Client: A lone cysteine sits on a strand in the middle of this site. The target is the UPF0145 protein RB2150_06753, from Pseudomonadota.

Target sequence: MRLKTEGKTESSHELITRRRQAEQERQTGIDAILLTTETAPNLNITERIEIVTAECAFGMNIFKDLFAGVRDIVGGRSEAVQQTMRDSRKTALYELKKEAYEVGANAVVGVDLDYVELSKAGSMVMLVASGTAVRIEEIKDDPKA

Starting minibinder: QDPRYELVRVDLSNGNTVEILVHKDRAEFKVVKPSPDVYFVQYFVSRTGRRPPRRRLIVTYRDNDGQIRRLTLDLN

Structure prediction before any mutation:
Amino acid sequence: MRLKTEGKTESSHELITRRRQAEQERQTGIDAILLTTETAPNLNITERIEIVTAECAFGMNIFKDLFAGVRDIVGGRSEAVQQTMRDSRKTALYELKKEAYEVGANAVVGVDLDYVELSKAGSMVMLVASGTAVRIEEIKDDPKA
Amino acid sequence: QDPRYELVRVDLSNGNTVEILVHKDRAEFKVVKPSPDVYFVQYFVSRTGRRPPRRRLIVTYRDNDGQIRRLTLDLN
């Protein structure tokens, strides 16, 4: 009886599945990070790791013809600007979570959001998100007999 | 040509192209080839400690069907 041992090679399907699973786990971990504006929260901070920041520069479109179309359809330029501002804030906070995740944090405390005008004409704005990446743990209160 | 900057060519689904010069380390950009269909350009730079920053470019534009679309490019 002949025995033949083949070397194991991970199939293309197995590689794609494992990569997708790892990315889903990373996204779940990022989403779970607690953000708070409190600088001294009632949390059990076990480690203060690093300052994390996320910066977004954004500008309004300078081509008037495009804004005319948006105004007619969606009720004006102010709605488009407001949506962009909300998206920028949401994205900046998510990027802050990603940076915190990469350094092993599960929370960011003292979160701050600032707007800085980058041009005299007001066509370019910077949003800066910052905070202290920390680890927190449950306060264990185990009254043993 | 300043080595602190990178030129990013963005091909939109409406057939137009926008070219954006982005700073490699700061949230700073300049549109050097505009496209009439682009509403907003957002450029995110995020960092921890001394690591190279993460950079993301988002272009919001009107497509040929009149819909507002967003194209996201991770530059790292």

How do they meet?

Consultant: The binder's fourth strand pairs, backbone to backbone, with the target strand carrying that cysteine, C56, while its side chains reach a neighbouring target helix. All structures and binding effects here are computed, with no experimental measurements behind them.

Client: The starting binder is our working design. Its loop residue A27 rests against target E55, C56 and A57. Does A27Q weaken the interaction?

Consultant: Yes, the predicted interaction weakens, so A27 stays. The variant has no reliable placement; perhaps glutamine is too long for a spot so close to the target strand.

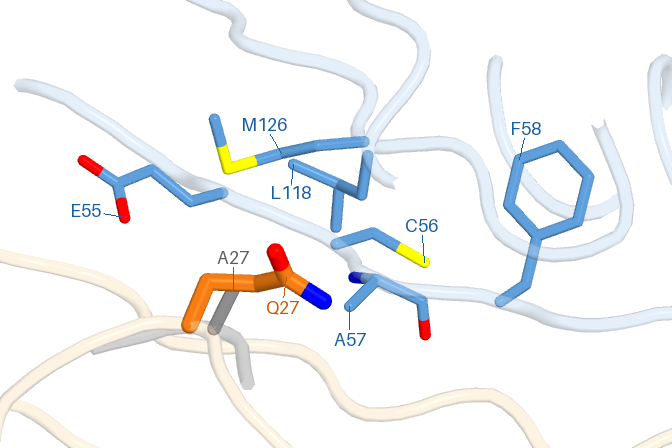
A27Q overlaid on the earlier pose near target E55, C56 and A57, with the old side chain gray, the new one orange and target residues blue. Dashes in these pictures mark polar contacts in a single prediction; the discussion ignores those that don't recur across predictions.

Client: Binder F29, on the third strand, contacts target A57, F58 and M124. F44, on the fourth, meets target C56, T91 and A92, and R54, on the fifth, pairs with target E99. Does F29I+F44W+R54K give the target a stronger partner?

Consultant: Yes, a far stronger one in the predictions, and it becomes the working design. W44 adds target E55 and E95 to the old contacts. K54 forms salt bridges with target E99 and E102, without arginine's closeness to the positive target R26 and K98, while I29 only grazes the surface. This step alone cannot divide the credit.

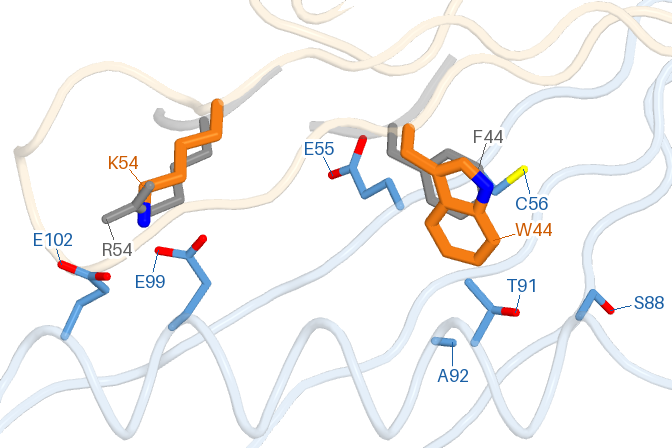
F44W and R54K with target C56, T91, A92, E99 and E102.

Client: Besides that light I29 contact, binder Q42 lies against target C56 and F58, and loop residue G49 makes backbone hydrogen bonds to target E50 and I51. Does I29Y+Q42G+G49S do anything to binding?

Consultant: Yes, it greatly weakens predicted binding and is dropped. The binder shifts, with Y29 hydrogen bonding to the backbone of target M60 and N61, and S49 to target E99. G42 hardly reaches the target. Lost packing and disturbed strand pairing may both contribute.

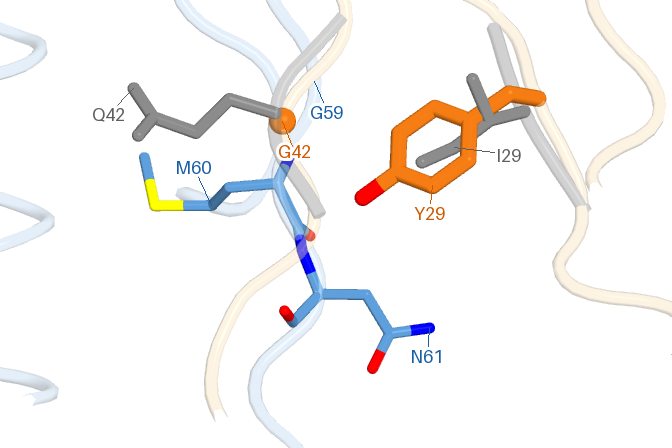
I29Y and Q42G near target G59, M60 and N61, with the old binder overlaid on the new pose.

Client: Binder W44 touches target E55, C56, T91, A92 and E95. True or false: W44F alone would cost some binding.

Consultant: True, much of the predicted binding is lost, so W44 stays. No dependable pose emerges, but tryptophan's larger ring probably spans the gap between target strand and helix better.

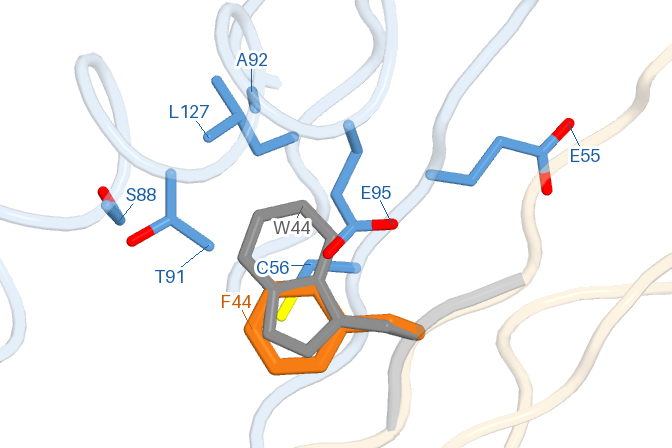
W44F overlaid on the earlier pose beside target C56, T91, A92 and E95.

Client: Binder F40 leans on target V81 and T84, G49 bonds to target E50 and I51, and R62 brushes target V74, G76 and R77. Does F40E+G49S+R62K weaken the interaction?

Consultant: Yes, the modelled interaction is far weaker, and none is kept. A charge beside the nonpolar target V81 could be costly, but without a trustworthy structure the cause remains open.

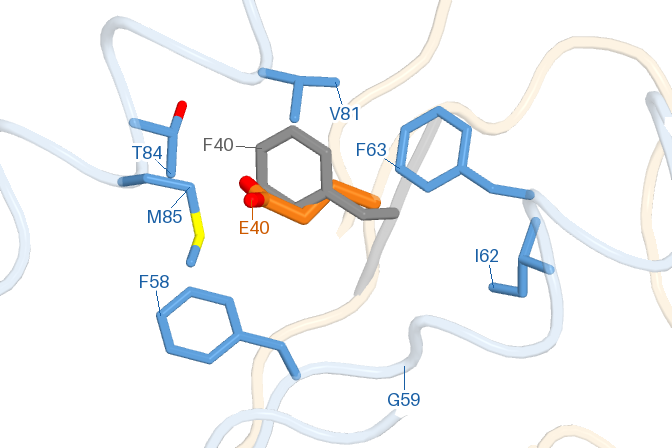
F40E overlaid on the earlier pose near target F63, V81 and T84.

Client: Binder V31 touches target I62, Q42 meets target C56 and F58, and W44 spans strand and helix. Would V31L+Q42F+W44F make a stronger partner than the working design?

Consultant: No, a much weaker one is predicted, so we pass over it. L31 meets target M60 and N61, and F42 adds target T84 and S88, but F44 lacks the contacts with target E55 and E95. Since W44F is damaging alone, the other two are hard to judge.

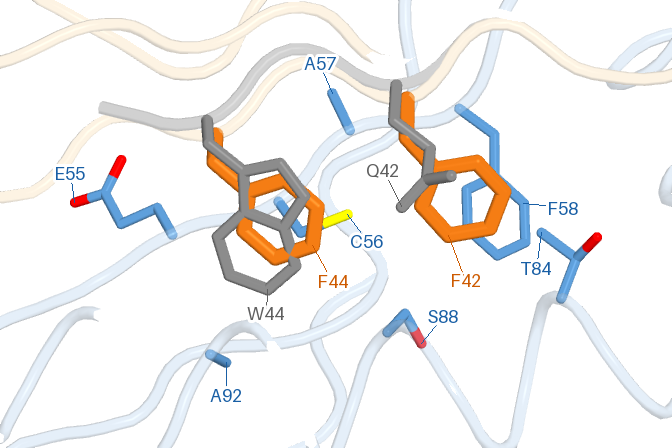
W44F and Q42F with target E55, C56, F58, T84 and S88.

Client: Does W44Q, replacing the ring that lies over target C56, T91 and A92, affect binding at all?

Consultant: Yes, computed binding falls sharply, and W44 remains. The variant cannot be placed with confidence. Glutamine can donate a hydrogen bond as tryptophan can, so the missing ingredient is probably a broad packing surface.

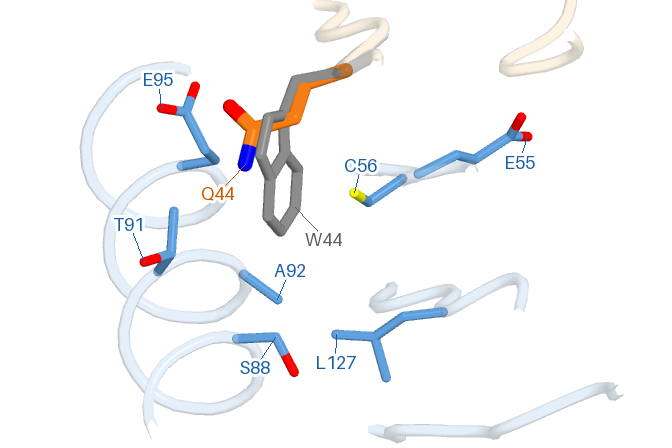
W44Q overlaid on the earlier pose beside target C56, T91 and A92.

Client: Binder P36, in a loop, just grazes target L66. True or false: P36Q would cost some binding.

Consultant: False; predicted binding stays about the same, and the working design keeps P36. Q36 makes no lasting contact, which suggests a peripheral position.

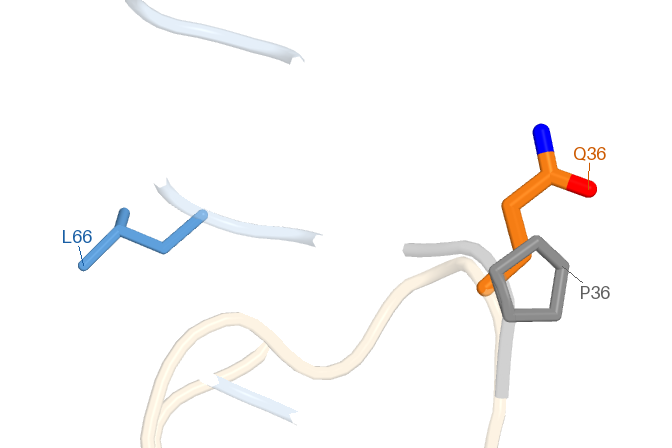
P36Q near target L66.

Client: Binder F40 contacts target V81 and T84, Y43 pairs its backbone with target A57, and I68, on the sixth strand, skims target G76 and A80. Does F40V+Y43W+I68N weaken the interaction?

Consultant: Yes, a large loss is predicted, and all three are discarded. With the pose uncertain, contacts cannot tell us which is responsible.

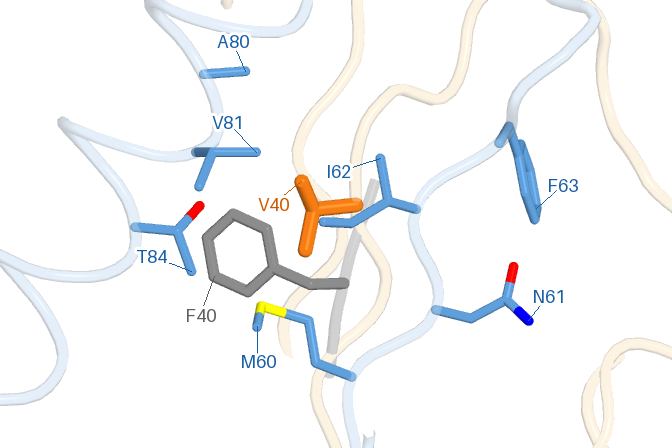
F40V with target F63, A80, V81 and T84.

Client: Does F40A alone, removing the ring beside target V81 and T84, give the target a stronger partner?

Consultant: Yes, a stronger one is predicted, and F40A joins the working design. A40 still touches target T84, though binder A27 loses a backbone hydrogen bond to target E55. The contacts do not explain the gain; possibly the ring crowds this spot. Valine and glutamate appear here only alongside other mutations, so neither tests that idea.

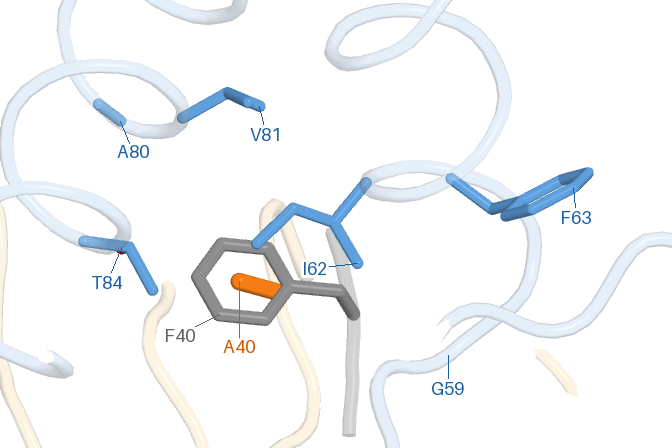
F40A with target I62, F63, V81 and T84.

Client: Binder I29 now sits against target A57 and F58. Does going back with I29F do anything to binding?

Consultant: Yes, it weakens modelled binding, so I29 stays. F29 additionally reaches target G59 and M124, but binder Y39 loses its contact with target A80. The ring may gain local packing at the expense of the wider fit.

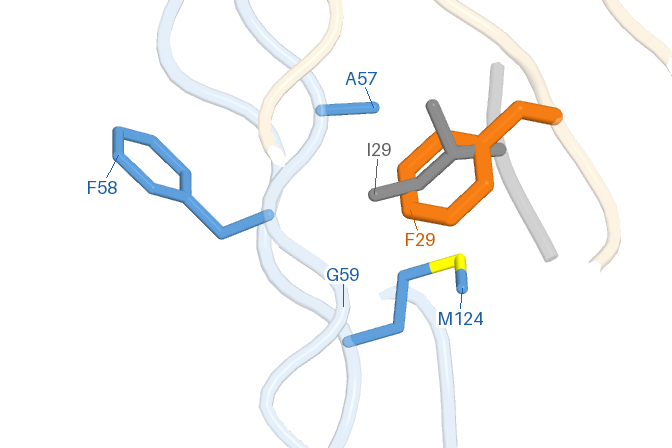
I29F with target A57, F58, G59 and M124.

Client: Binder V41 pairs its backbone with target G59, S46 hydrogen bonds to target E95 and touches E99, and loop residue R51 brushes target V103. True or false: V41L+S46W+R51Y would cost some binding.

Consultant: True, the expected loss is large, and the set is dropped. No clear binding arrangement emerges. Tryptophan may not fit serine's small polar niche, though its effect is not isolated.

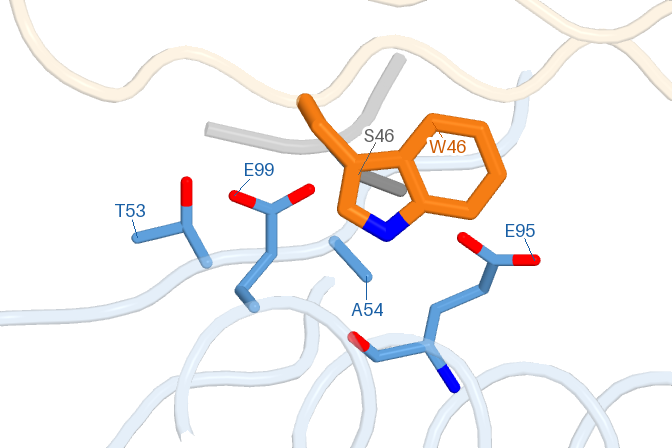
S46W overlaid on the earlier pose near target T53, A54, E95 and E99.

Client: Binder R56, on the fifth strand, forms a salt bridge with target E95, close to the positive target K98. Does R56T weaken the interaction?

Consultant: Yes, it is predicted to, so threonine is not adopted. T56 has no steady contact, and binder S46 also loses its hydrogen bond to target E95. Pairing with that glutamate seems to outweigh repulsion from the nearby lysine.

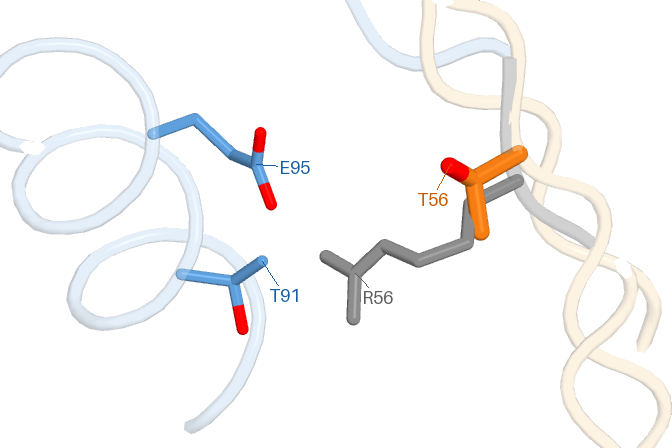
R56T near target T91 and E95.

Client: Binder A27 nestles against target E55, C56, A57 and M126, Q42 meets target C56, F58 and T84, and R70 forms a salt bridge with target D87. Does A27S+Q42H+R70P make a stronger partner?

Consultant: No, a far weaker one by prediction, and none carries forward. S27 hydrogen bonds to target E55 and H42 to target S88, but the salt bridge disappears, as does the pairing of binder G49 with target I51. Proline, lacking a backbone NH, may also distort the binder's sixth strand.

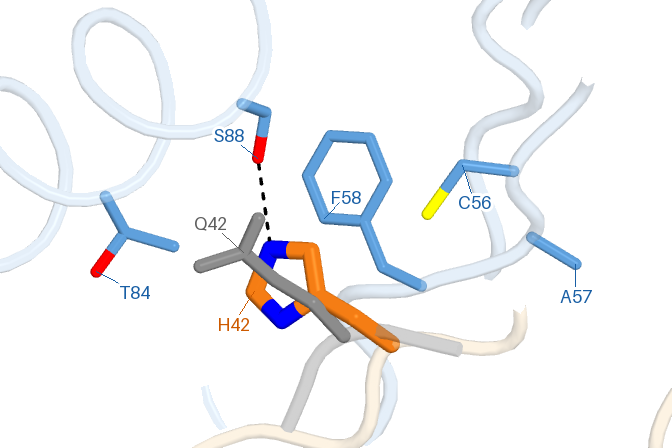
Q42H with target C56, F58, T84 and S88.

Client: Back at binder R56, paired with target E95, does R56K do anything to binding?

Consultant: Yes, it strengthens predicted binding and enters the working design. K56 keeps the salt bridge and remains near target K98, while binder V41 gains contact with target I62. Positive charge appears useful here, but the local contacts do not show why lysine beats arginine.

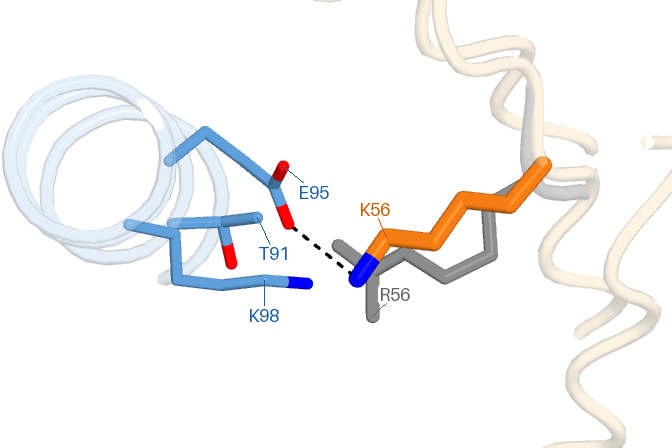
R56K with target T91, E95 and K98.

Client: Binder W44 now covers target A54, E55, C56, S88, T91 and A92, while V45 and G49 pair their backbones with target E55 and I51, respectively. True or false: W44T+V45N+G49K would cost some binding.

Consultant: True, computed binding drops steeply, so the working design stands. There is no convincing pose. Losing tryptophan is a likely cause, and asparagine's poor fit to strands or the loss of a flexible glycine could add to it.

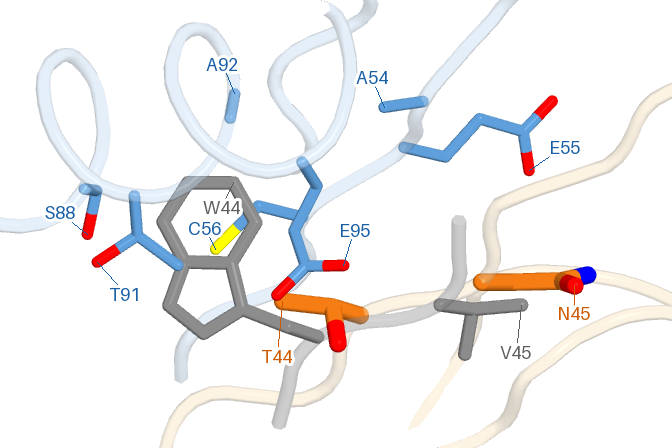
W44T and V45N with target E55, C56, T91 and A92.

Client: Binder Y43 holds target A57 through backbone hydrogen bonding. Does Y43F weaken the interaction?

Consultant: No, the predicted interaction is essentially unaffected, and Y43 is retained. F43 makes the same backbone pairing, although binder V41 loses touch with target I62. The hydroxyl seems dispensable.

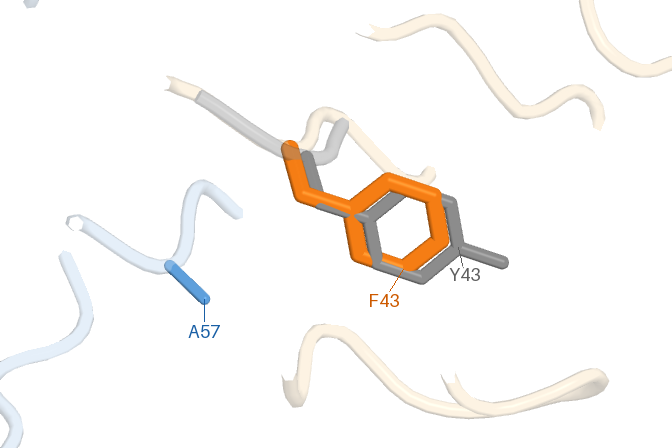
Y43F beside target A57.

Client: Binder V31 touches target I62, A40 meets target F63 and T84, and W44 lies between strand and helix. Does V31P+A40F+W44F give the target a stronger partner?

Consultant: No, the modelled partner is far weaker and is set aside. P31 and F40 keep those neighbours, but F44 loses target A54 and E55, and binder S46 switches its hydrogen bond from target E95 to E99. The single mutations suggest that both A40F and W44F contribute.

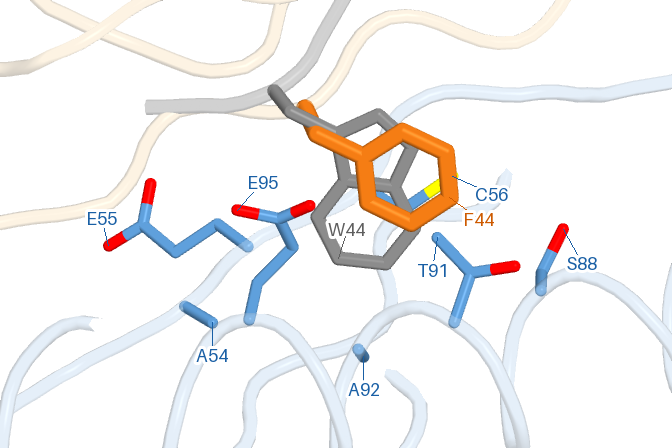
W44F with target A54, E55, C56, T91 and A92.

Client: Which design ranks best overall?

Consultant: The one carrying F29I+F40A+F44W+R54K+R56K. It is predicted to bind far better than the start, with a confidently modelled interface.

Its sequence: QDPRYELVRVDLSNGNTVEILVHKDRAEIKVVKPSPDVYAVQYWVSRTGRRPPKRKLIVTYRDNDGQIRRLTLDLN

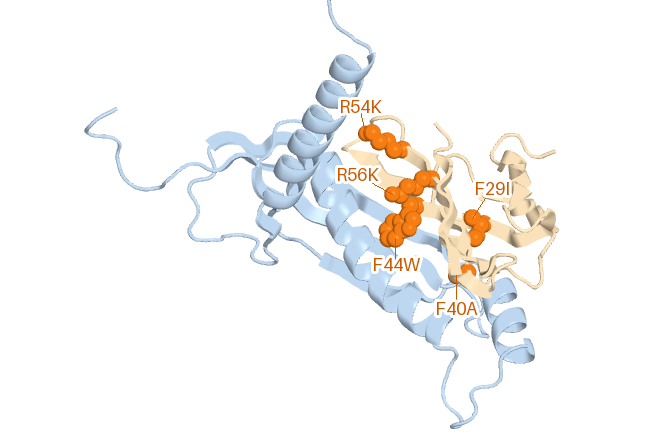
The whole final complex, with the target pale blue, the binder pale orange and side chains that differ from the start as orange spheres.

Client: What does this target want from a binder?

Consultant: The predictions favor a paired strand, with the backbones of binder V41, Y43, V45, R47 and G49 bonded to target G59, A57, E55, T53 and I51. The clearest side-chain preference is tryptophan at binder position 44, between target C56 and the helix bearing T91 and A92. Elsewhere on the binder, less bulk fares better: alanine over phenylalanine at 40, isoleucine over phenylalanine at 29, and alanine over glutamine at 27.

They also favor positive charges facing the acidic helix, especially binder K56 against target E95. Binder K54 pairs with target E99 and E102, and R70 with target D87, though neither is varied alone. P36Q and Y43F are tolerated. Avoid shrinking binder W44, crowding positions 27, 29 and 40, or removing the charge at 56, and treat glycine or proline in the contacting strands with caution.